Interface mutations in a minibinder designed against adenylate kinase

The target is an adenylate kinase from Bacillales, or possibly one domain of it. The site comprises two helical stretches and the loop between them, where hydrophobic side chains lie among lysines and arginines. All structures and binding outcomes described here are computed, not measured.

Target sequence: MKKEIPKKIHIIGSVGSGKTTLAKELSSKLEMPYYELDNVVWIRNKSGDIRRTEQEREDYLNSIIQSESWIIEGVHNEDWVSNCFHSADLIIFLDTKYSIRTYRIIKRFLKQKLRLEKSNYKPTIEIFLKMFKWNRYFENIGKVNFFNKYAIHKDKIVLITHTNQIKKFIN

Starting binder, 71 residues: GFSPEELAARKAIYERVLPKFTRYVFRNQGGDMLTAEVLREVRDISRAELKKDGPLASDLLADLDDDFDLD

The predicted pose of the binder on its target:
Amino acid sequence: MKKEIPKKIHIIGSVGSGKTTLAKELSSKLEMPYYELDNVVWIRNKSGDIRRTEQEREDYLNSIIQSESWIIEGVHNEDWVSNCFHSADLIIFLDTKYSIRTYRIIKRFLKQKLRLEKSNYKPTIEIFLKMFKWNRYFENIGKVNFFNKYAIHKDKIVLITHTNQIKKFIN
Amino acid sequence: GFSPEELAARKAIYERVLPKFTRYVFRNQGGDMLTAEVLREVRDISRAELKKDGPLASDLLADLDDDFDLD
Repeated sequence: MKKEIPKKIHIIGSVGSGKTTLAKELSSKLEMPYYELDNVVWIRNKSGDIRRTEQEREDYLNSIIQSESWIIEGVHNEDWVSNCFHSADLIIFLDTKYSIRTYRIIKRFLKQKLRLEKSNYKPTIEIFLKMFKWNRYFENIGKVNFFNKYAIHKDKIVLITHTNQIKKFIN
Repeated sequence: GFSPEELAARKAIYERVLPKFTRYVFRNQGGDMLTAEVLREVRDISRAELKKDGPLASDLLADLDDDFDLD
């Protein structure tokens, strides 16, 4: 039986996991569009990001997952994302070490403060602290909740701790 | 964008501050990740390093002061 290349890929991981980098690499390699869930939640606007209503974000997300191929990445595992997990051919759980994610959050903040890296937001201490809170929540609660909630999808979930581990699951 | 001289100065500040900031963050990971004391120490280290670079530092020092609610 011929192993098919997945056409609908969902990458889940915490802030600092490398999930966006992986999504971009897979998008380029597989010639598939990629989408960030944060851009489904927020409309990016030069004068300030606008949060979509619950109905607007669900409508937009449904339009994406009905297409023939897609890569979606994000930290979200709430009920509004559940159709992504149902529709996916492959779910990549990117479980990068907590210490590495923490170090990456620090690096990103300092680079953005020093304007060595582009930022969509002003890099405030408040946003920096929120990233640590999200990262701690993901480590202590979010991982367990994800695997409990989406246990029915276990056969298509691949857990990796480094992005170089993905090649054996794609081809 | 930045001149090569300004870019090099910013990179030098990054390289000096990163390990000190990382050290203080990891010391406090067991409880409240970032306390007022840790943030104050990060500010003080950043100010000391930024003063070494003259005019570039003034914008970053003002930004740090505005960001930290350390009173």

Each mutant is made from the best design so far and compared with it. Mutated positions always belong to the binder.

The first mutant combines L to E at position 39, in helix 2, with F to M at position 68, in the tail. Both original residues rest on target I125. With these mutations, predicted binding comes out about equal to that of the starting design, which is retained. Both replacements still reach I125, suggesting that this contact accepts varied side chains, and binder L64 now meets target K113.

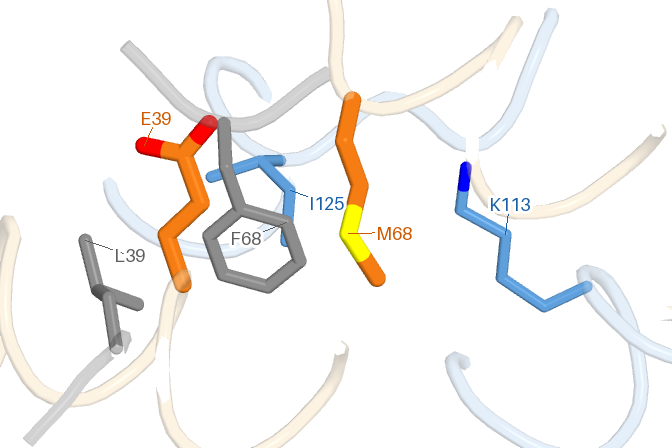
L to E at position 39 and F to M at position 68 near target K113 and I125, with old side chains gray, new ones orange and target residues blue. Throughout, dashed lines are the polar contacts of just the one model drawn; the discussion ignores those that don't recur across predictions.

G to D at position 31 alters a loop residue whose backbone hydrogen-bonds to target R136. In predicted binding, this mutant roughly matches the starting design and is not kept. D31 has no steady partner, and binder L34 leaves target F132, so neither that contact nor the hydrogen bond appears essential.

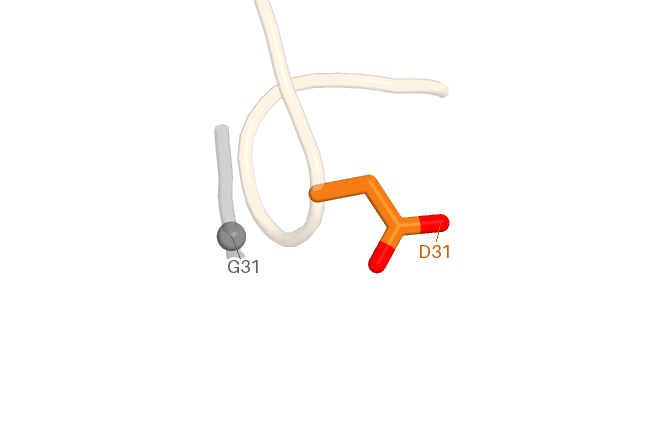
G to D at position 31, with no target residue near enough to show.

Y to W at position 14, in helix 1, is paired with L to R at loop position 34. The tyrosine lies against target L110, K111, L114 and L116, and the leucine against F128, L129 and F132. Following these mutations, the binder is expected to bind less tightly. W14 keeps the tyrosine's partners and adds target K107, but R34 disengages, and binder R10, I13 and F68 lose packing. A charge facing a hydrophobic patch is a plausible cause, although the bulkier tryptophan may contribute.

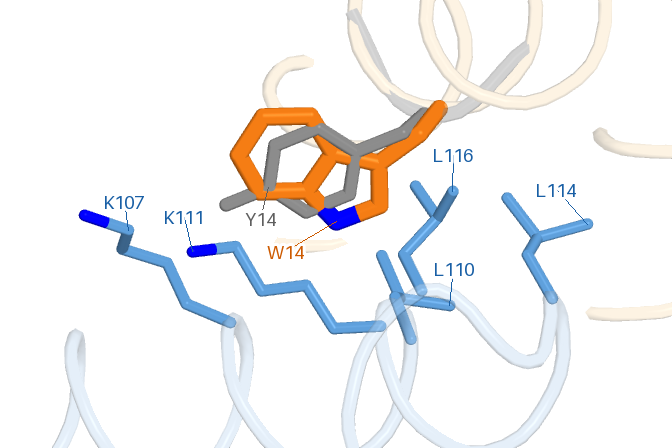
Y to W at position 14, with target K107, L110, K111, L114 and L116.

The next mutant carries T to V at position 22, in helix 1, and D to M at position 67, in helix 3. The threonine touches target Y103 and I106, while the aspartate forms a salt bridge with K113 and lies against T124 and I125. With this pair, computed binding comes out weaker than for the starting design. V22 keeps the same partners, whereas M67 merely rests on K113. Binder F21 also loses target L110, and binder L60 loses L114. The missing salt bridge may be responsible, though neither mutation is tested alone.

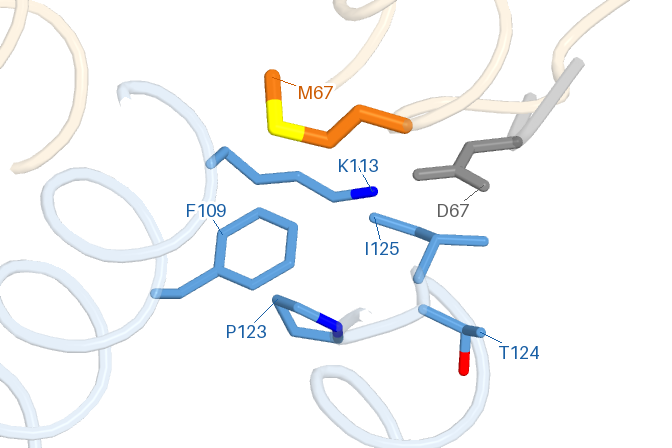
D to M at position 67, with target K113, T124 and I125.

G to K at position 31 is combined with L to Y at position 50, in helix 2. The glycine backbone bonds to target R136, and the leucine has no lasting target contact. This mutant outperforms the starting design in predicted binding and becomes the best design so far. K31 has no steady partner, and Y50 only grazes target K113 and L114. Elsewhere, binder M33 and V38 gain target L129, binder L34 trades F132 for K130, and binder T22 loses I106. Repacking around the loop may explain the gain, but the two mutations cannot be separated.

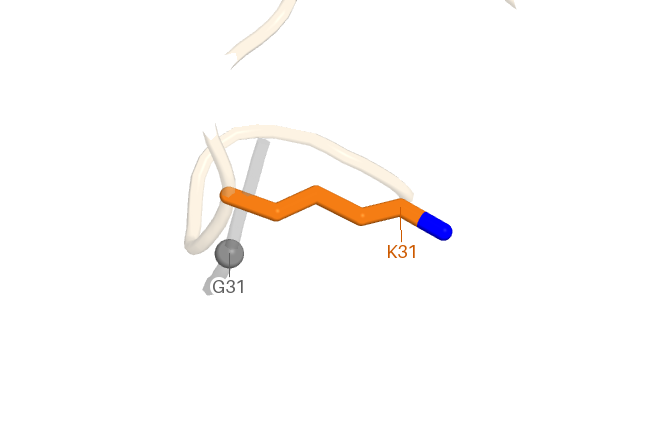
G to K at position 31, with no target residue within drawing range.

On this new background, helix 1 receives L to I at position 18 and V to Y at position 25. The leucine contacts target Y103, K107 and L110, and the valine contacts I106 and F132. Following these mutations, the binder is predicted to hold the target less tightly. I18 keeps its partners, while Y25 gives up I106, reaches target T102 and hydrogen-bonds to Y98. Binder T22 loses target Y103, and binder D67 loses T124. The large ring or the β-branched isoleucine may disturb the seating of the helix by more than a hydrogen bond repays.

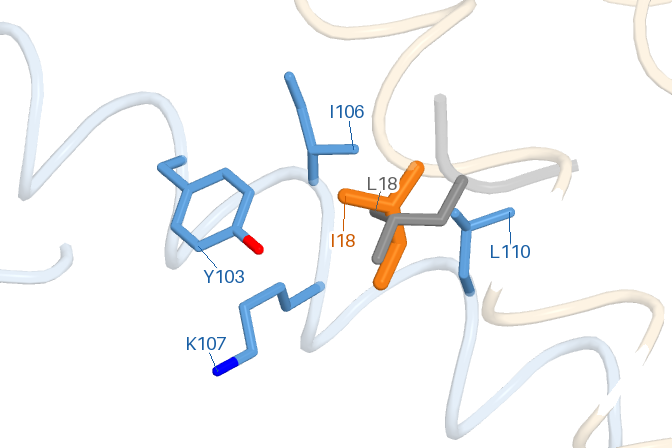
L to I at position 18, with target Y103, I106, K107 and L110.

L to P at position 18 replaces the same leucine, alongside D to Q at position 63, a helix 3 residue that forms salt bridges with target K113 and K122. With these mutations, predicted binding comes out far weaker than for the best design so far. No reliable bound arrangement emerges, so new contacts cannot be assigned. Proline lacks a backbone amide hydrogen and probably disrupts helix 1, and removing the charge at position 63 may add to the loss.

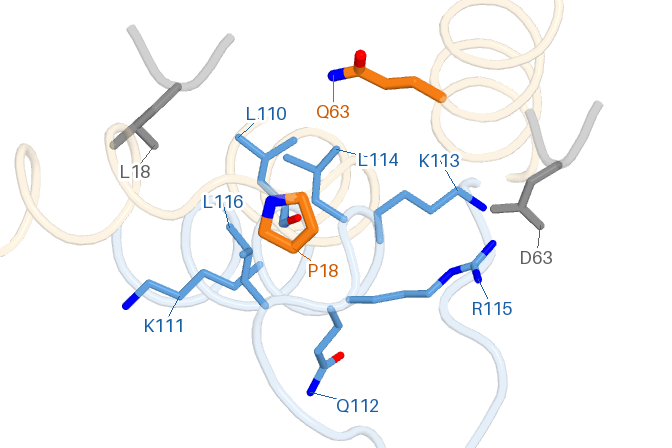
L to P at position 18 and D to Q at position 63, overlaid on the earlier design's pose, with target residues L110 through L116.

R to E at position 10 reverses a charge in helix 1. The arginine hydrogen-bonds to the backbone of target L114, lies along L116 and sits near the like-charged R115. In predicted binding, the mutant falls far short of the best design so far, and it cannot be placed on the target with confidence. Glutamate might seem a better neighbor for R115, but it cannot donate the hydrogen bond to L114, which probably matters more than relieving repulsion.

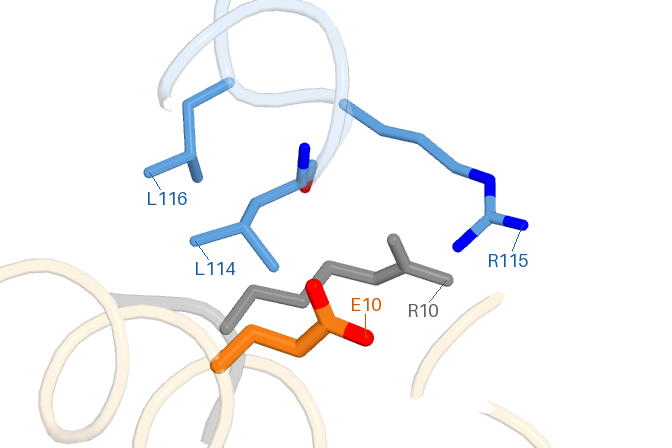
R to E at position 10, with target L114, R115 and L116.

L to K at position 39 changes a residue that now touches target I125 and L129. Following this mutation, the binder is expected to bind more tightly, and K39 is carried forward. The lysine keeps I125, binder Q29 gains a backbone hydrogen bond to target R136, and binder V42 loses I125. Attraction to nearby target E126 is a possible reason, consistent with the lack of gain in the earlier glutamate mutant, although no salt bridge is seen in this model.

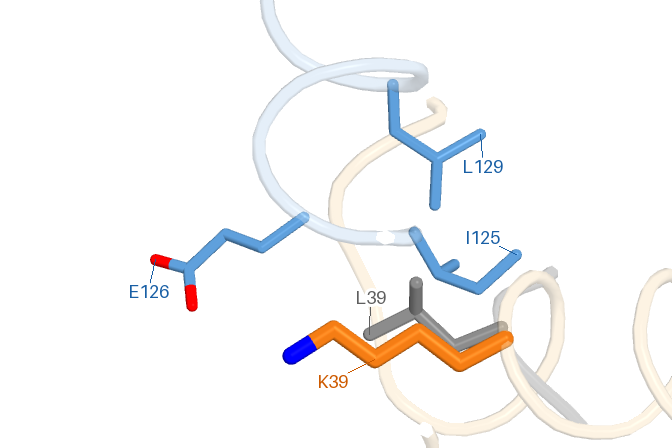
L to K at position 39, with target I125, E126 and L129.

F to A at position 21, in helix 1, is made together with Y to A at position 50. The phenylalanine sits among target I106, F109, L110 and F128, and the tyrosine now rests on L114. With both mutations, modelled binding comes out weaker than for the best design so far. A21 only brushes I106 and L110, and A50 makes no steady contact. An underfilled hydrophobic patch is the likely cost, though the share of each position is unknown.

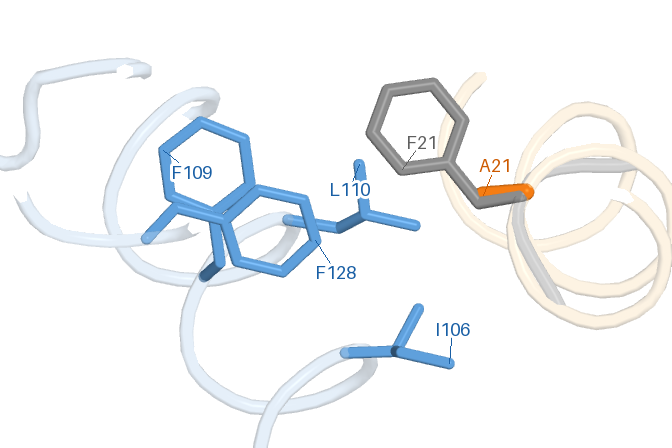
F to A at position 21, with target I106, F109, L110 and F128.

Another mutant joins R to F at position 10 with D to N at position 67. The arginine bonds to the target L114 backbone, and the aspartate pairs with K113 and bonds to the I125 backbone. This combination underperforms the best design so far by a wide margin in predicted binding. The binder shifts on the target, leaving F10 against L114 and N67 against T124. The polar links at both positions are gone, which suggests that they help hold the binder in register.

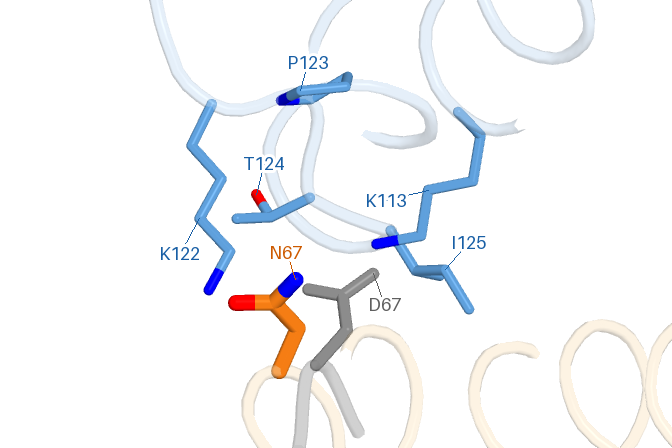
D to N at position 67, with target K113, K122, T124 and I125.

L to F at position 60 enlarges a helix 3 residue that touches target L114. Following this mutation, the binder is predicted to bind about as tightly as before, and leucine stays. F60 adds target K113, but binder Y50 loses L114 and binder Y14 loses L116, while some packing is gained farther away. The gains and losses appear to cancel.

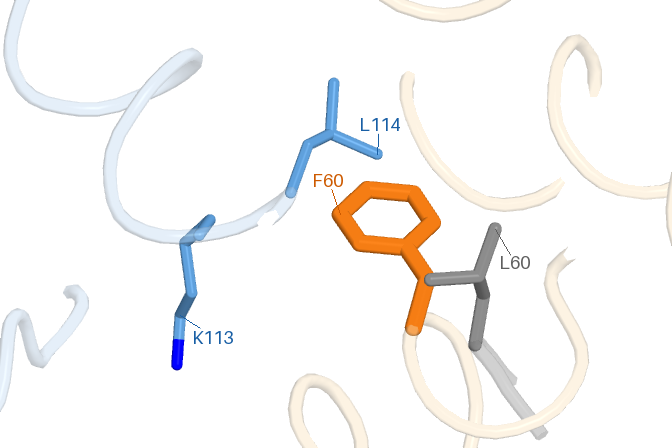
L to F at position 60, with target K113 and L114.

I to V at position 13 and F to M at position 21 both fall in helix 1. The isoleucine touches target L114, and the phenylalanine meets I106, F109, L110 and F128. With these mutations, predicted binding comes out stronger than for the best design so far, and both are kept. V13 retains L114, M21 retains all but F109, and binder V42 gains target I125 and F128. Slimmer side chains may let helix 2 settle closer, but neither mutation can be credited alone.

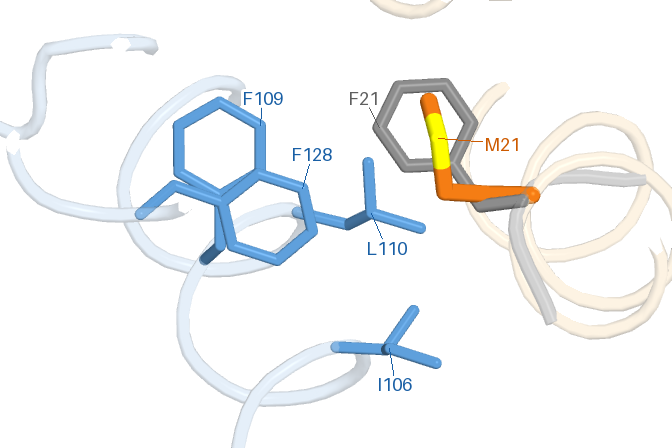
F to M at position 21, with target I106, F109, L110 and F128.

M to L at position 21 then replaces the methionine lying against target I106, L110 and F128. The mutant approximately matches the best design so far in computed binding, so methionine remains. L21 keeps these partners and restores F109, suggesting that either aliphatic side chain fills the space adequately and that touching F109 adds little.

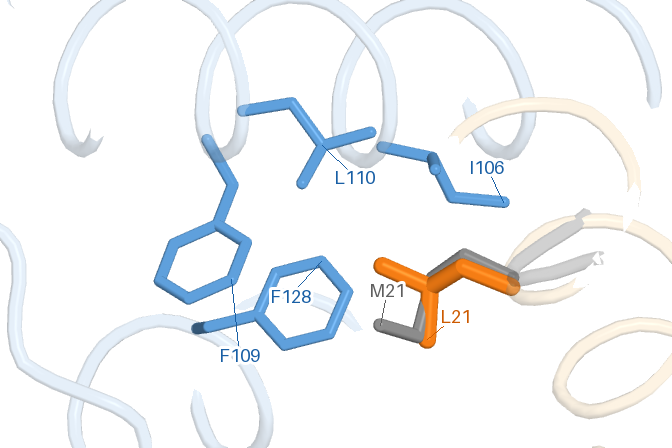
M to L at position 21, with target I106, F109, L110 and F128.

K to M at position 11 accompanies V to S at position 25, both in helix 1. The lysine lies on target L116, and the valine on I106 and F132. Following these mutations, the binder is expected to bind far less tightly, and no dependable complex is obtained. A small polar serine would suit the hydrophobic surface poorly, but an effect of replacing the lysine cannot be excluded.

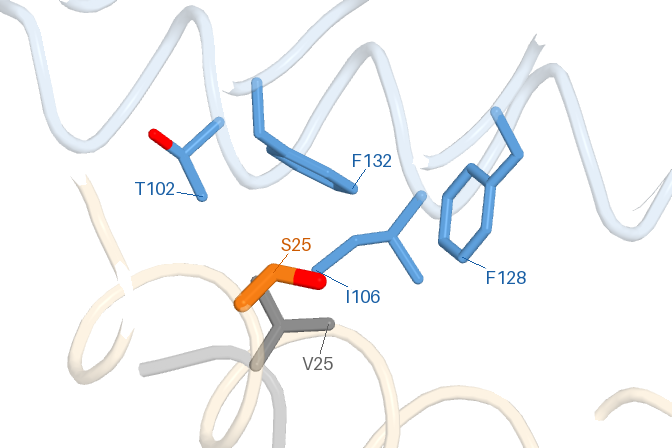
V to S at position 25, overlaid on the earlier design's pose, with target T102, I106, F128 and F132.

Y to F at position 14 is paired with Y to L at position 50. The former tyrosine contacts target L110, K111 and L116, and the latter L114. With these mutations, predicted binding comes out about equal to that of the best design so far, and neither is adopted. F14 exchanges L116 for target K107 and L114, L50 only skims L114, and binder D59 gains a salt bridge with target R115. Neither hydroxyl seems necessary, although compensation is possible.

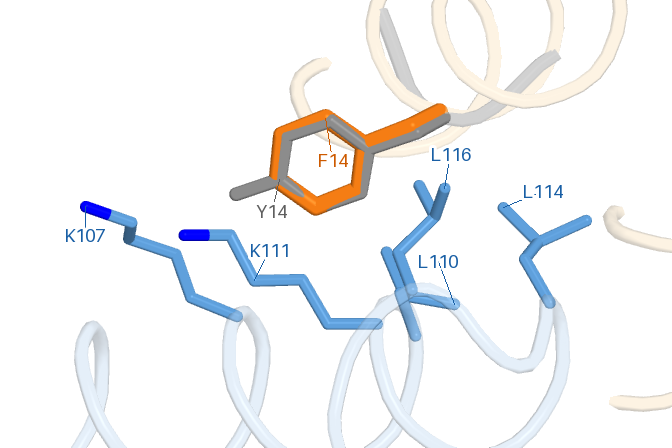
Y to F at position 14, with target K107, L110, K111, L114 and L116.

The best design overall carries I to V at position 13, F to M at position 21, G to K at position 31, L to K at position 39 and L to Y at position 50. Its predicted binding is far better than that of the starting design, and its interface is modelled with confidence.

Final sequence: GFSPEELAARKAVYERVLPKMTRYVFRNQGKDMLTAEVKREVRDISRAEYKKDGPLASDLLADLDDDFDLD

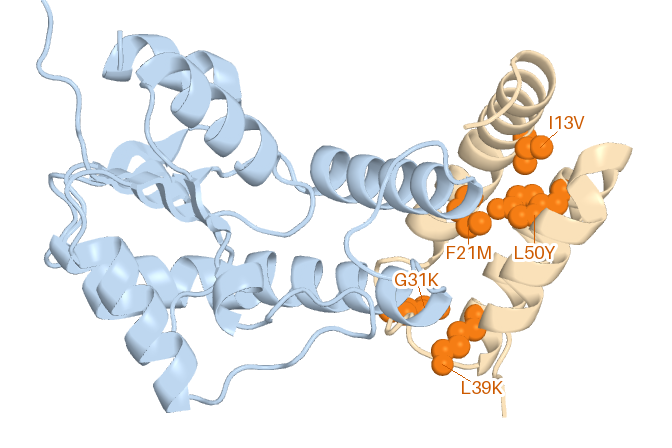
The final complex, with the target pale blue, the binder pale orange and side chains that differ from the start as orange spheres.

The predictions favor a binder whose first helix lays a hydrophobic face along target I106, L110, L114, F128 and F132. That face has an aromatic ring at position 14, leucine at 18, methionine or leucine at 21, and compact valines at 13 and 25. Binder M33, V38 and V42 extend the packing over target I125, F128 and L129, while positions 50 and 60 tolerate either leucine or an aromatic residue beside target L114.

Around this core, the predictions favor arginine at position 10 to bond with the target L114 backbone, lysine at 39, which pairs with target E126 in the final model, and helix 3 aspartates such as D66 and D67 facing target K122 and K113. The clearest thing to avoid is glutamate at position 10. Evidence from paired mutations also argues against proline within helix 1, alanine at 21, serine or tyrosine at 25, arginine at 34 and loss of the negative charge at 63 or 67.